Client: The target is a GRAM domain-containing protein from Nitrososphaerota: MSEPHEGNYIEKRITLKSNRVFLLKFIEFHNGCFVSLSEDLCKIGGVHVSVASNNRTQSARVIPNIRDPVFTKTLSEKISLMINGIVITNFNNKNPMSLPEMQEIMNEVLKLLEVKTSD

The starting minibinder is: HRGPMTPELKRESVALLREMKRIVEEEPDEVYGLSEEFQPEPGSPAQKAAVADASAGLQSLIRALQ

Predicted starting complex, target first:
């Protein structure tokens, strides 16, 4: 029989159509989650913290992402609308992101979260 | 949507946010030294602006949960 998944930890290697590679790491806790997307190697880049309360989301920019200042905020806030608690998001990119590349990453993350919200 | 935060979750979240705020304010060299790209010189206007922005944002999150 299938084994239950005990950990709320997911790793995924995302290869974009542009052939850039991002390592997604996702850890869900009872009180929130940590999501990391890092290009090639797992490193700290821009870091945002978000919460949602009463269907509103707010975020704090703890470490700025100079190359794409807005994407980390957007990603973190989207996640916080789906998970109770604190969402901590790390995004490290080596080069600026194109809009299609941002969309591909967002779709991969939301797809993962839609599975989780089906509970 | 999973429903409203419990009082316990709010308490834990506020405690974590306060600790993050304290660390950014008290140890900015260490915090920003972690970043691959954003590495402002210690004590520079850019570092002070980043600290102020982070501190204000974290305080706003704390208020939202209280």
């Amino acid at each position: 029989m299938s084994e239950p998944h005990e950990g709320n930890y997911i790793e995924k290697r995302i290869t974009l159509k542009s052939n850039r590679v991002f390592l997604l790491k996702f850890i869900e806790f009872h009180n929130g989650c940590f999501v990391s997307l890092s290009e090639d190697l797992c490193k700290i880049g821009g870091v945002h913290v978000s919460v949602a309360s009463n269907n509103r989301t707010q975020s704090a920019r703890v470490i700025p992402n100079i190359r794409d200042p807005v994407f980390t905020k957007t990603l973190s806030e989207k996640i916080s609308l789906m998970i109770n608690g604190i969402v901590i998001t790390n995004f490290n990119n080596k080069n600026p992101m194109s809009l299609p590349e941002m969309q591909e990453i967002m779709n991969e993350v939301l797809k993962l979260l839609e599975v989780k919200t089906s509970d | 949507h999973r429903g409203p935060m419990t009082p316990e979750l709010k308490r834990e979240s506020v405690a974590l946010l306060r600790e993050m705020k304290r660390i950014v304010e008290e140890e900015p060299d260490e915090v920003y030294g972690l970043s691959e790209e954003f590495q402002p010189e210690p004590g520079s206007p850019a570092q002070k602006a980043a600290v102020a922005d982070a501190s204000a944002g974290l305080q706003s999150l704390i208020r939202a949960l209280q």

Consultant: All structures here are computed rather than measured, as is every verdict on whether binding rises, falls or holds.

Client: I'm considering the binder substitutions P4→N/D53→E. P4 has no stable contact, and D53 forms a salt bridge with target R61. Would this candidate bind better or worse than the start?

Consultant: Neither; predicted binding is about the same, so the start remains the incumbent. N4 only grazes target N84. E53 keeps the salt bridge, which suggests R61 accommodates either length of acid.

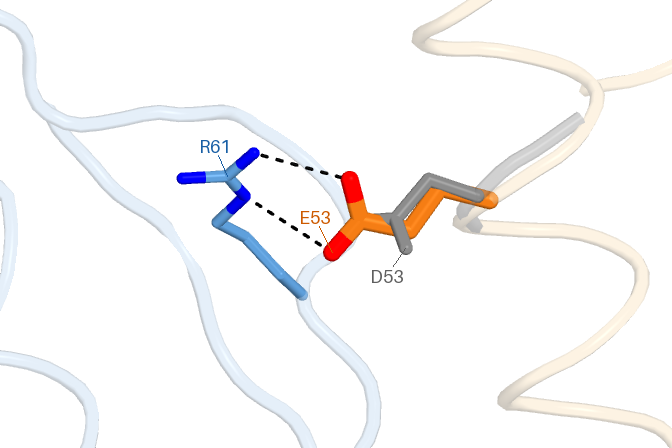
D53→E beside target R61, with the old side chain gray, the new one orange and the target blue. The close-ups each come from a single predicted structure, whose polar contacts are dashed; the text goes by what most predictions agree on, which may be fewer bonds.

Client: Binder M20 rests on target V49, while A64 skims target S53 and Q58. What would you expect from M20→I/A64→L?

Consultant: Probably no change in binding, and neither is kept. L64 packs against target V51 and Q58, but the shorter, branched I20 barely reaches V49. Gain and loss may cancel.

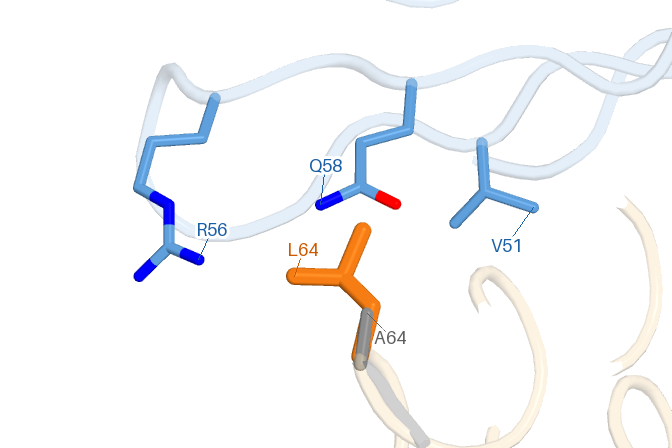
A64→L with target V51, R56 and Q58.

Client: Does E37→Y/A64→R weaken the interaction? Binder E37 pairs with target R67, and A64 makes only glancing contact.

Consultant: Yes, it is predicted to. Y37 hydrogen-bonds to R67 and the target's N93 backbone, but gives up the salt bridge. R64 finds backbone hydrogen bonds while bringing positive charge near target R56. Either electrostatic change could be responsible.

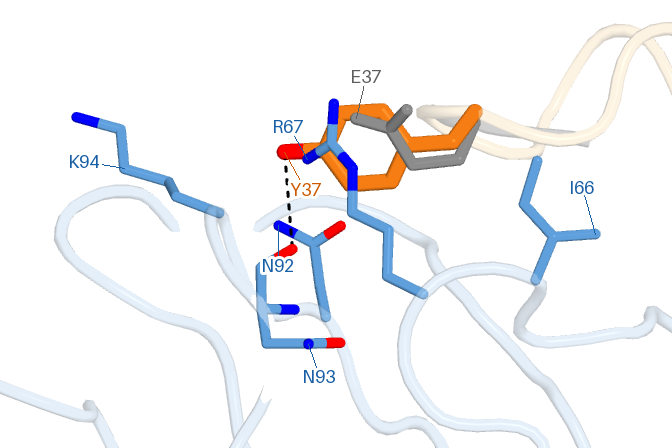
E37→Y with target I66, R67, N92, N93 and K94.

Client: Rate R2→L/V31→L as positive, negative or null for affinity. Binder R2 brushes target M82 and N84, and V31 sits against target I63.

Consultant: Positive, most likely, making this the incumbent. L2 packs on target M82, I83 and N84, while L31, in the second helix, reaches V62 as well as I63. Both plausibly bury more nonpolar surface, though their contributions can't be separated.

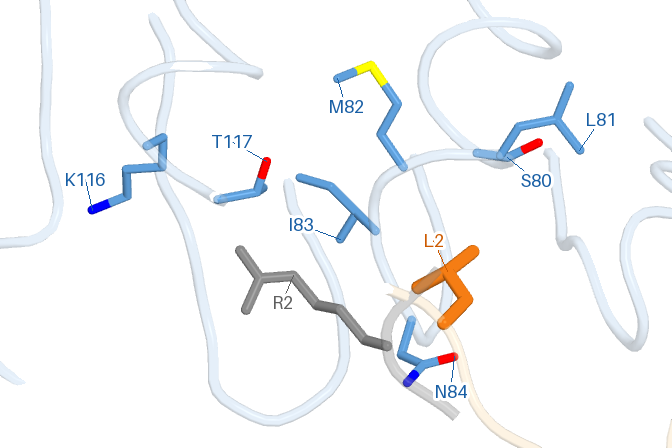
R2→L with the target around M82, I83 and N84.

Client: True or false: L9→Q/E36→A would boost affinity. Binder L9 lies against target N31, N84 and G85. E36 forms a salt bridge with target K43 and a backbone hydrogen bond with I44.

Consultant: True, predicted affinity rises, and both are carried forward. Q9, in the first helix, hydrogen-bonds to the target's H30 backbone; an amide may suit that polar loop better than leucine. A36 keeps the backbone bond to I44, so the lost salt bridge appears dispensable.

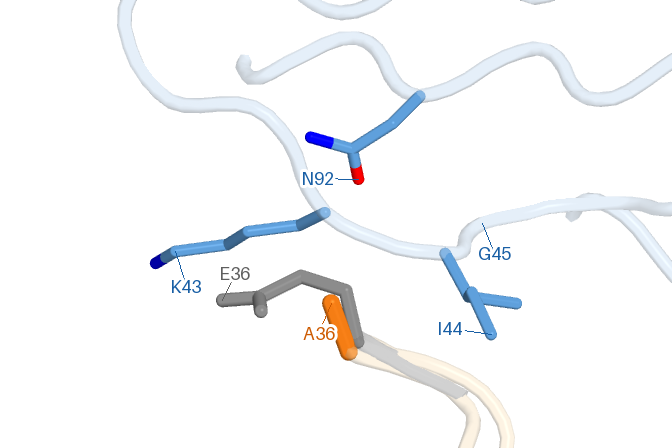
E36→A with target K43, I44, G45 and N92.

Client: Is E12→M/F38→Y better or worse than the incumbent? Binder E12 lightly touches target H30 and N31, and F38 lies on target P64 and I66.

Consultant: Worse; modelled binding drops. M12 barely meets N31, and Y38 keeps the same partners. Binder Y32 loses its hydrogen bond to the target's V62 backbone, which may matter, but the contacts don't show which substitution causes that.

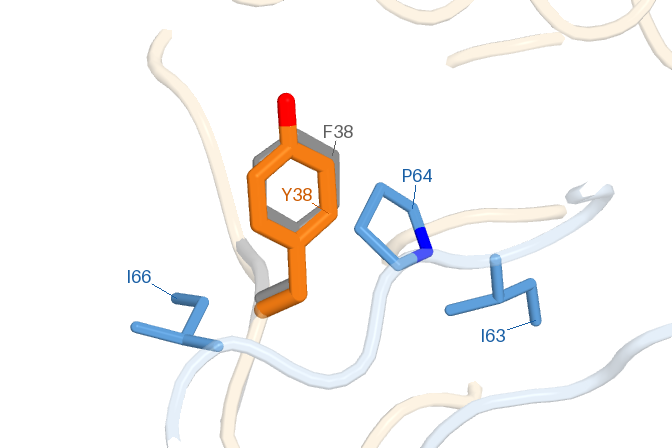
F38→Y with target I63, P64 and I66.

Client: In the incumbent, neither H1 nor L2 holds a steady target contact. What might H1→M/L2→H do?

Consultant: Probably strengthen binding, so this becomes the incumbent. M1 settles against target G32 and I83, while H2 just brushes T117. Binder S13 gains a hydrogen bond to target N31, and E37 one to the I66 backbone. Methionine may anchor the loose terminus, though its effect isn't isolated.

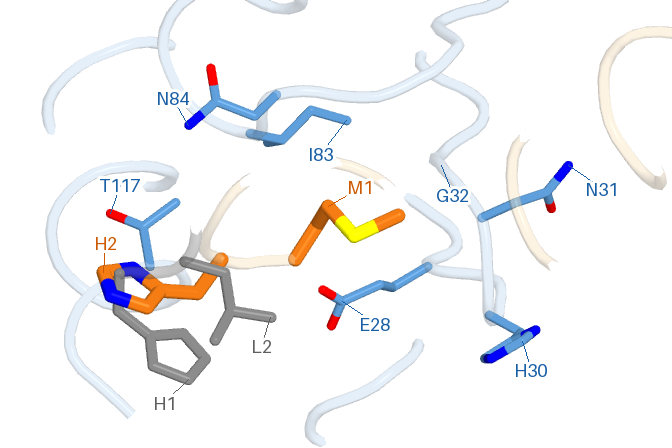
H1→M/L2→H near target G32, I83 and T117, with the old binder laid onto the new pose.

Client: Does G3→K/M5→F weaken the interaction? Binder G3 grazes target N84, and M5 covers target G85.

Consultant: Yes, in the prediction. The K3 backbone hydrogen-bonds to N84 and F5 stays on G85, but binder M1 leaves target I83. Extra bulk, or losing glycine's flexibility, may unseat the terminus.

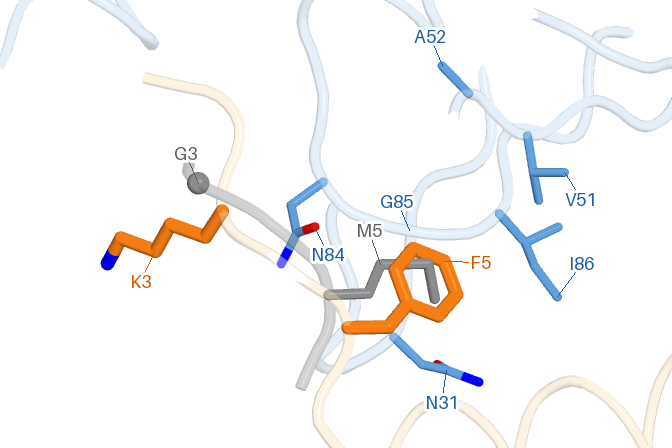
G3→K/M5→F with target N31, N84, G85 and their neighbors.

Client: How would you rate V24→I/L34→Y? Binder V24 scarcely reaches target V62, while L34 packs against target I44.

Consultant: Strongly negative, most likely. I24 now packs on V62, but Y34 has no stable contact, and binder E12 and S13 lose their hydrogen bonds to target H30 and N31. Losing nonpolar contact with I44 is a plausible cause.

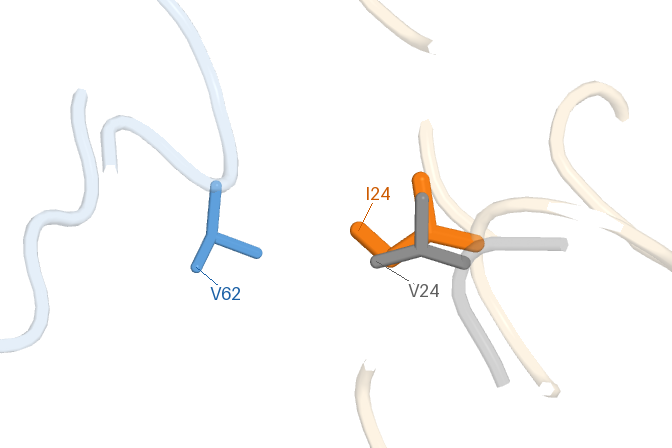
V24→I beside target V62.

Client: True or false: M1→I/Q9→M would raise affinity. Binder M1 sits on target G32 and I83, and Q9 bonds to the target's H30 backbone.

Consultant: False; computed affinity goes down. I1 shifts toward target E28, H30 and N84. M9 touches N31 but can't replace the amide's hydrogen bond, and the bonds from binder E12 and S13 vanish too. That polar network may depend on glutamine.

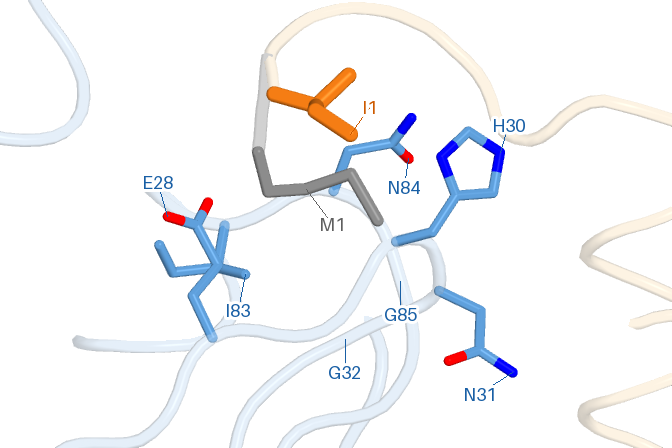
M1→I with target E28, H30, G32, I83, N84 and their neighbors.

Client: Would E12→Y/A50→Y bind better or worse? Binder E12 hydrogen-bonds to target H30, and A50 barely meets target P64.

Consultant: Much worse, by prediction. Y50 packs on P64, but Y12 gives up the H30 bond, and binder S13, Y32 and E37 each lose a hydrogen bond. Such scattered losses suggest the large rings disturb how the binder sits.

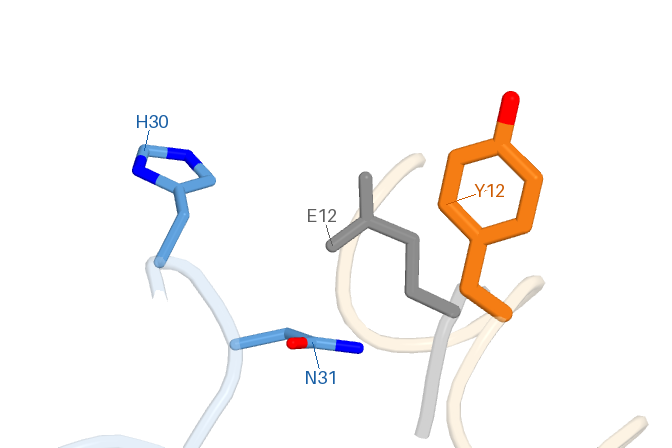
E12→Y with target H30 and N31.

Client: What do you expect from Q9→G/D53→E? Binder Q9 engages target H30 and N31, and D53 pairs with target R61.

Consultant: Probably weaker binding. E53 keeps the salt bridge and seemed tolerated earlier, which points toward G9. Glycine removes the bonding side chain and tends to destabilize helices; binder E12 and S13 again lose their hydrogen bonds.

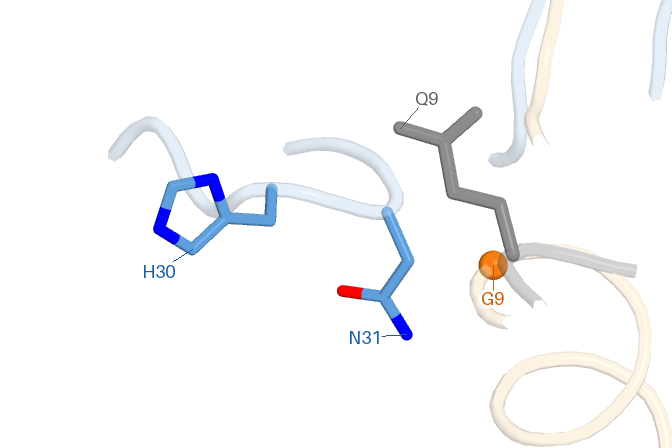
Q9→G with target H30 and N31.

Client: Does M1→L/A64→L weaken the interaction? Binder M1 contacts target G32 and I83, and A64 skims target Q58.

Consultant: No, predicted binding is essentially unaffected, and the incumbent stays. L1 keeps both partners and adds target E28 and N31, while L64 packs on V51, S53 and Q58. Leucine seems acceptable at both sites, but the extra contact brings no evident gain.

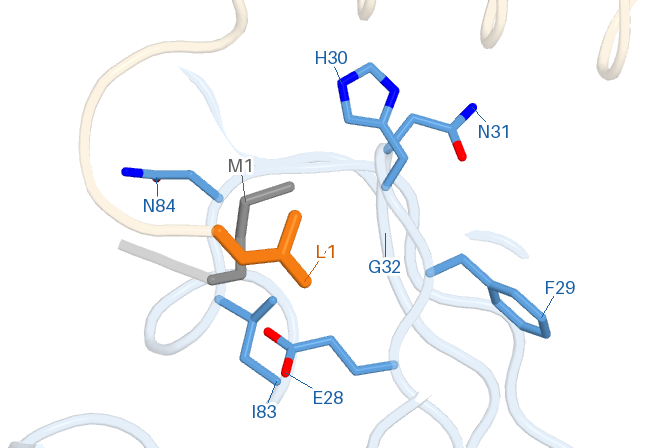
M1→L with target E28, N31, G32, I83 and their neighbors.

Client: Please rate H2→L/Q9→G. Binder H2 brushes target T117, and Q9 bonds to the target's H30 backbone.

Consultant: Negative, most likely. L2 reaches target I83, but G9 has no steady contact, and the E12 and S13 bonds go again. Both G9 candidates lose ground, so glycine is the likelier cause.

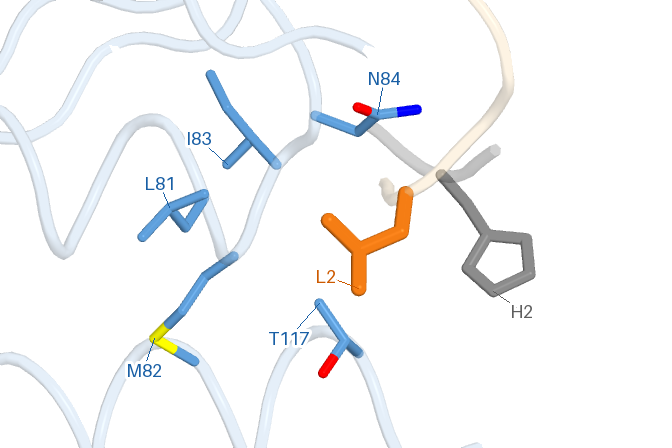
H2→L with target L81, M82, I83, N84 and T117.

Client: True or false: L16→E/L34→F would boost affinity. Binder L16 lightly touches target I86 and I88, and L34 rests on target I44.

Consultant: False; modelled affinity stays level, so neither is adopted. E16 hydrogen-bonds to target N31, and F34 holds on to I44. Since Y34 lost that contact, tyrosine's hydroxyl may be less welcome there than its ring, though the accompanying substitutions differ.

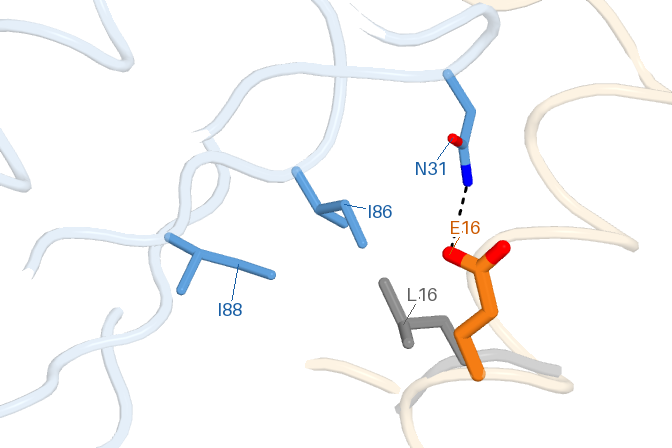
L16→E with target N31, I86 and I88.

Client: Is L34→M/A54→T better or worse? Binder L34 packs on target I44, and A54 grazes target A60, R61 and V62.

Consultant: Far worse in the prediction. M34 barely reaches I44. T54 hydrogen-bonds to the backbone of R61 and V62, while binder Y32 loses its own bond to V62. Threonine may compete with Y32, or looser packing on I44 may be to blame.

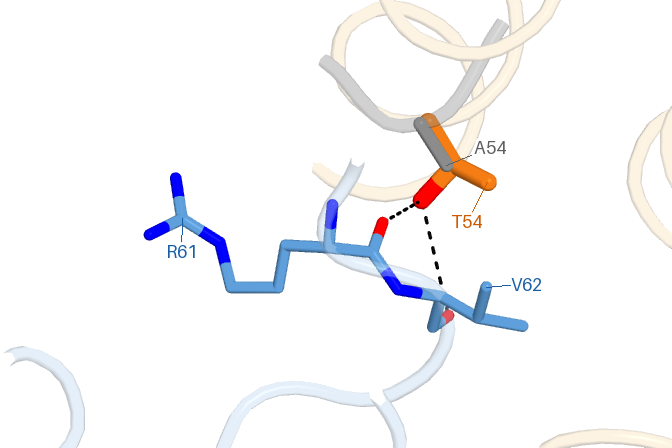
A54→T with target R61 and V62.

Client: What would H2→R/A36→S do? Binder H2 skims target T117, while A36 touches target K43 and bonds backbone to backbone with I44.

Consultant: Probably nothing to binding, so the incumbent stands. R2 forms a salt bridge with target E28, and S36 adds hydrogen bonds to I44 and N92. These new bonds may only replace ones with water.

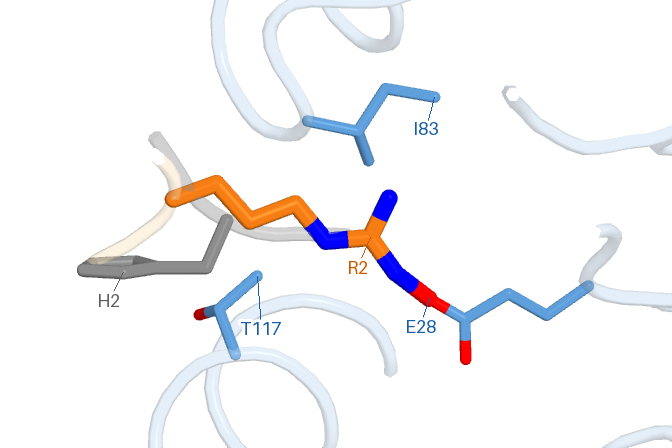
H2→R with target E28, I83 and T117.

Client: Does K10→L/Y32→R weaken the interaction? Binder K10 has no stable contact. Y32 packs on target I63 and bonds to the V62 backbone.

Consultant: Yes, predicted binding falls sharply. Neither new residue holds a contact, and binder A36 comes away from target K43 and I44. Y32 is the likelier loss, since its ring and hydroxyl provide both packing and a hydrogen bond.

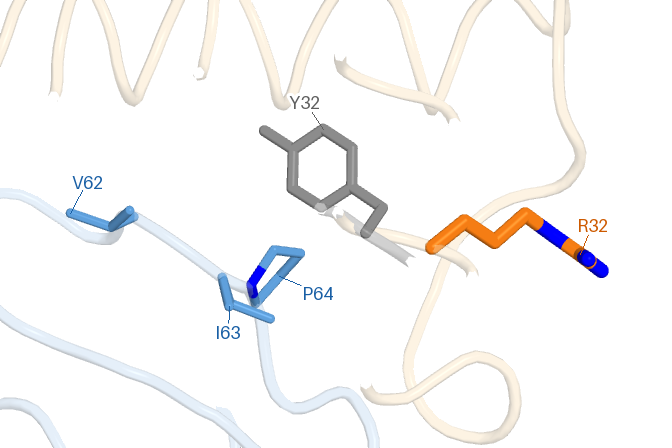
Y32→R with target V62, I63 and P64.

Client: Which design is best overall?

Consultant: The one carrying H1→M/R2→H/L9→Q/V31→L/E36→A. It is predicted to bind far better than the start, with a confidently modelled interface: MHGPMTPEQKRESVALLREMKRIVEEEPDELYGLSAEFQPEPGSPAQKAAVADASAGLQSLIRALQ

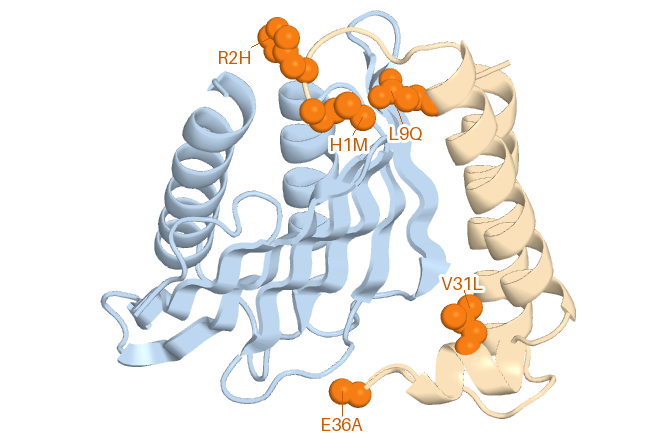
The final complex, target pale blue and binder pale orange, with side chains that differ from the start as orange spheres.

Client: What does this target want from a binder?

Consultant: The predictions favor nonpolar packing along its strands, flanked by specific polar contacts, though paired substitutions make individual credit tentative. They favor binder Y32 and L31 against target V62 and I63, leucine or phenylalanine at 34 on I44, and methionine or leucine at 1 on G32 and I83. Binder L17, M20, F38, L58, L61 and L65 supply further packing, much of it untested.

For polar contacts, they favor binder Q9, E12 and S13 at the target's H30 and N31, and acids at 37 and 53 facing target R67 and R61. Position 36 can be small, keeping its backbone bond to target I44.

They disfavor candidates with glycine or methionine at binder position 9, tyrosine or methionine at 12 or 34, or arginine at 32 or 64, and those that enlarge A50 or A54. Added contacts seldom improve predicted binding when existing hydrogen bonds are lost in exchange.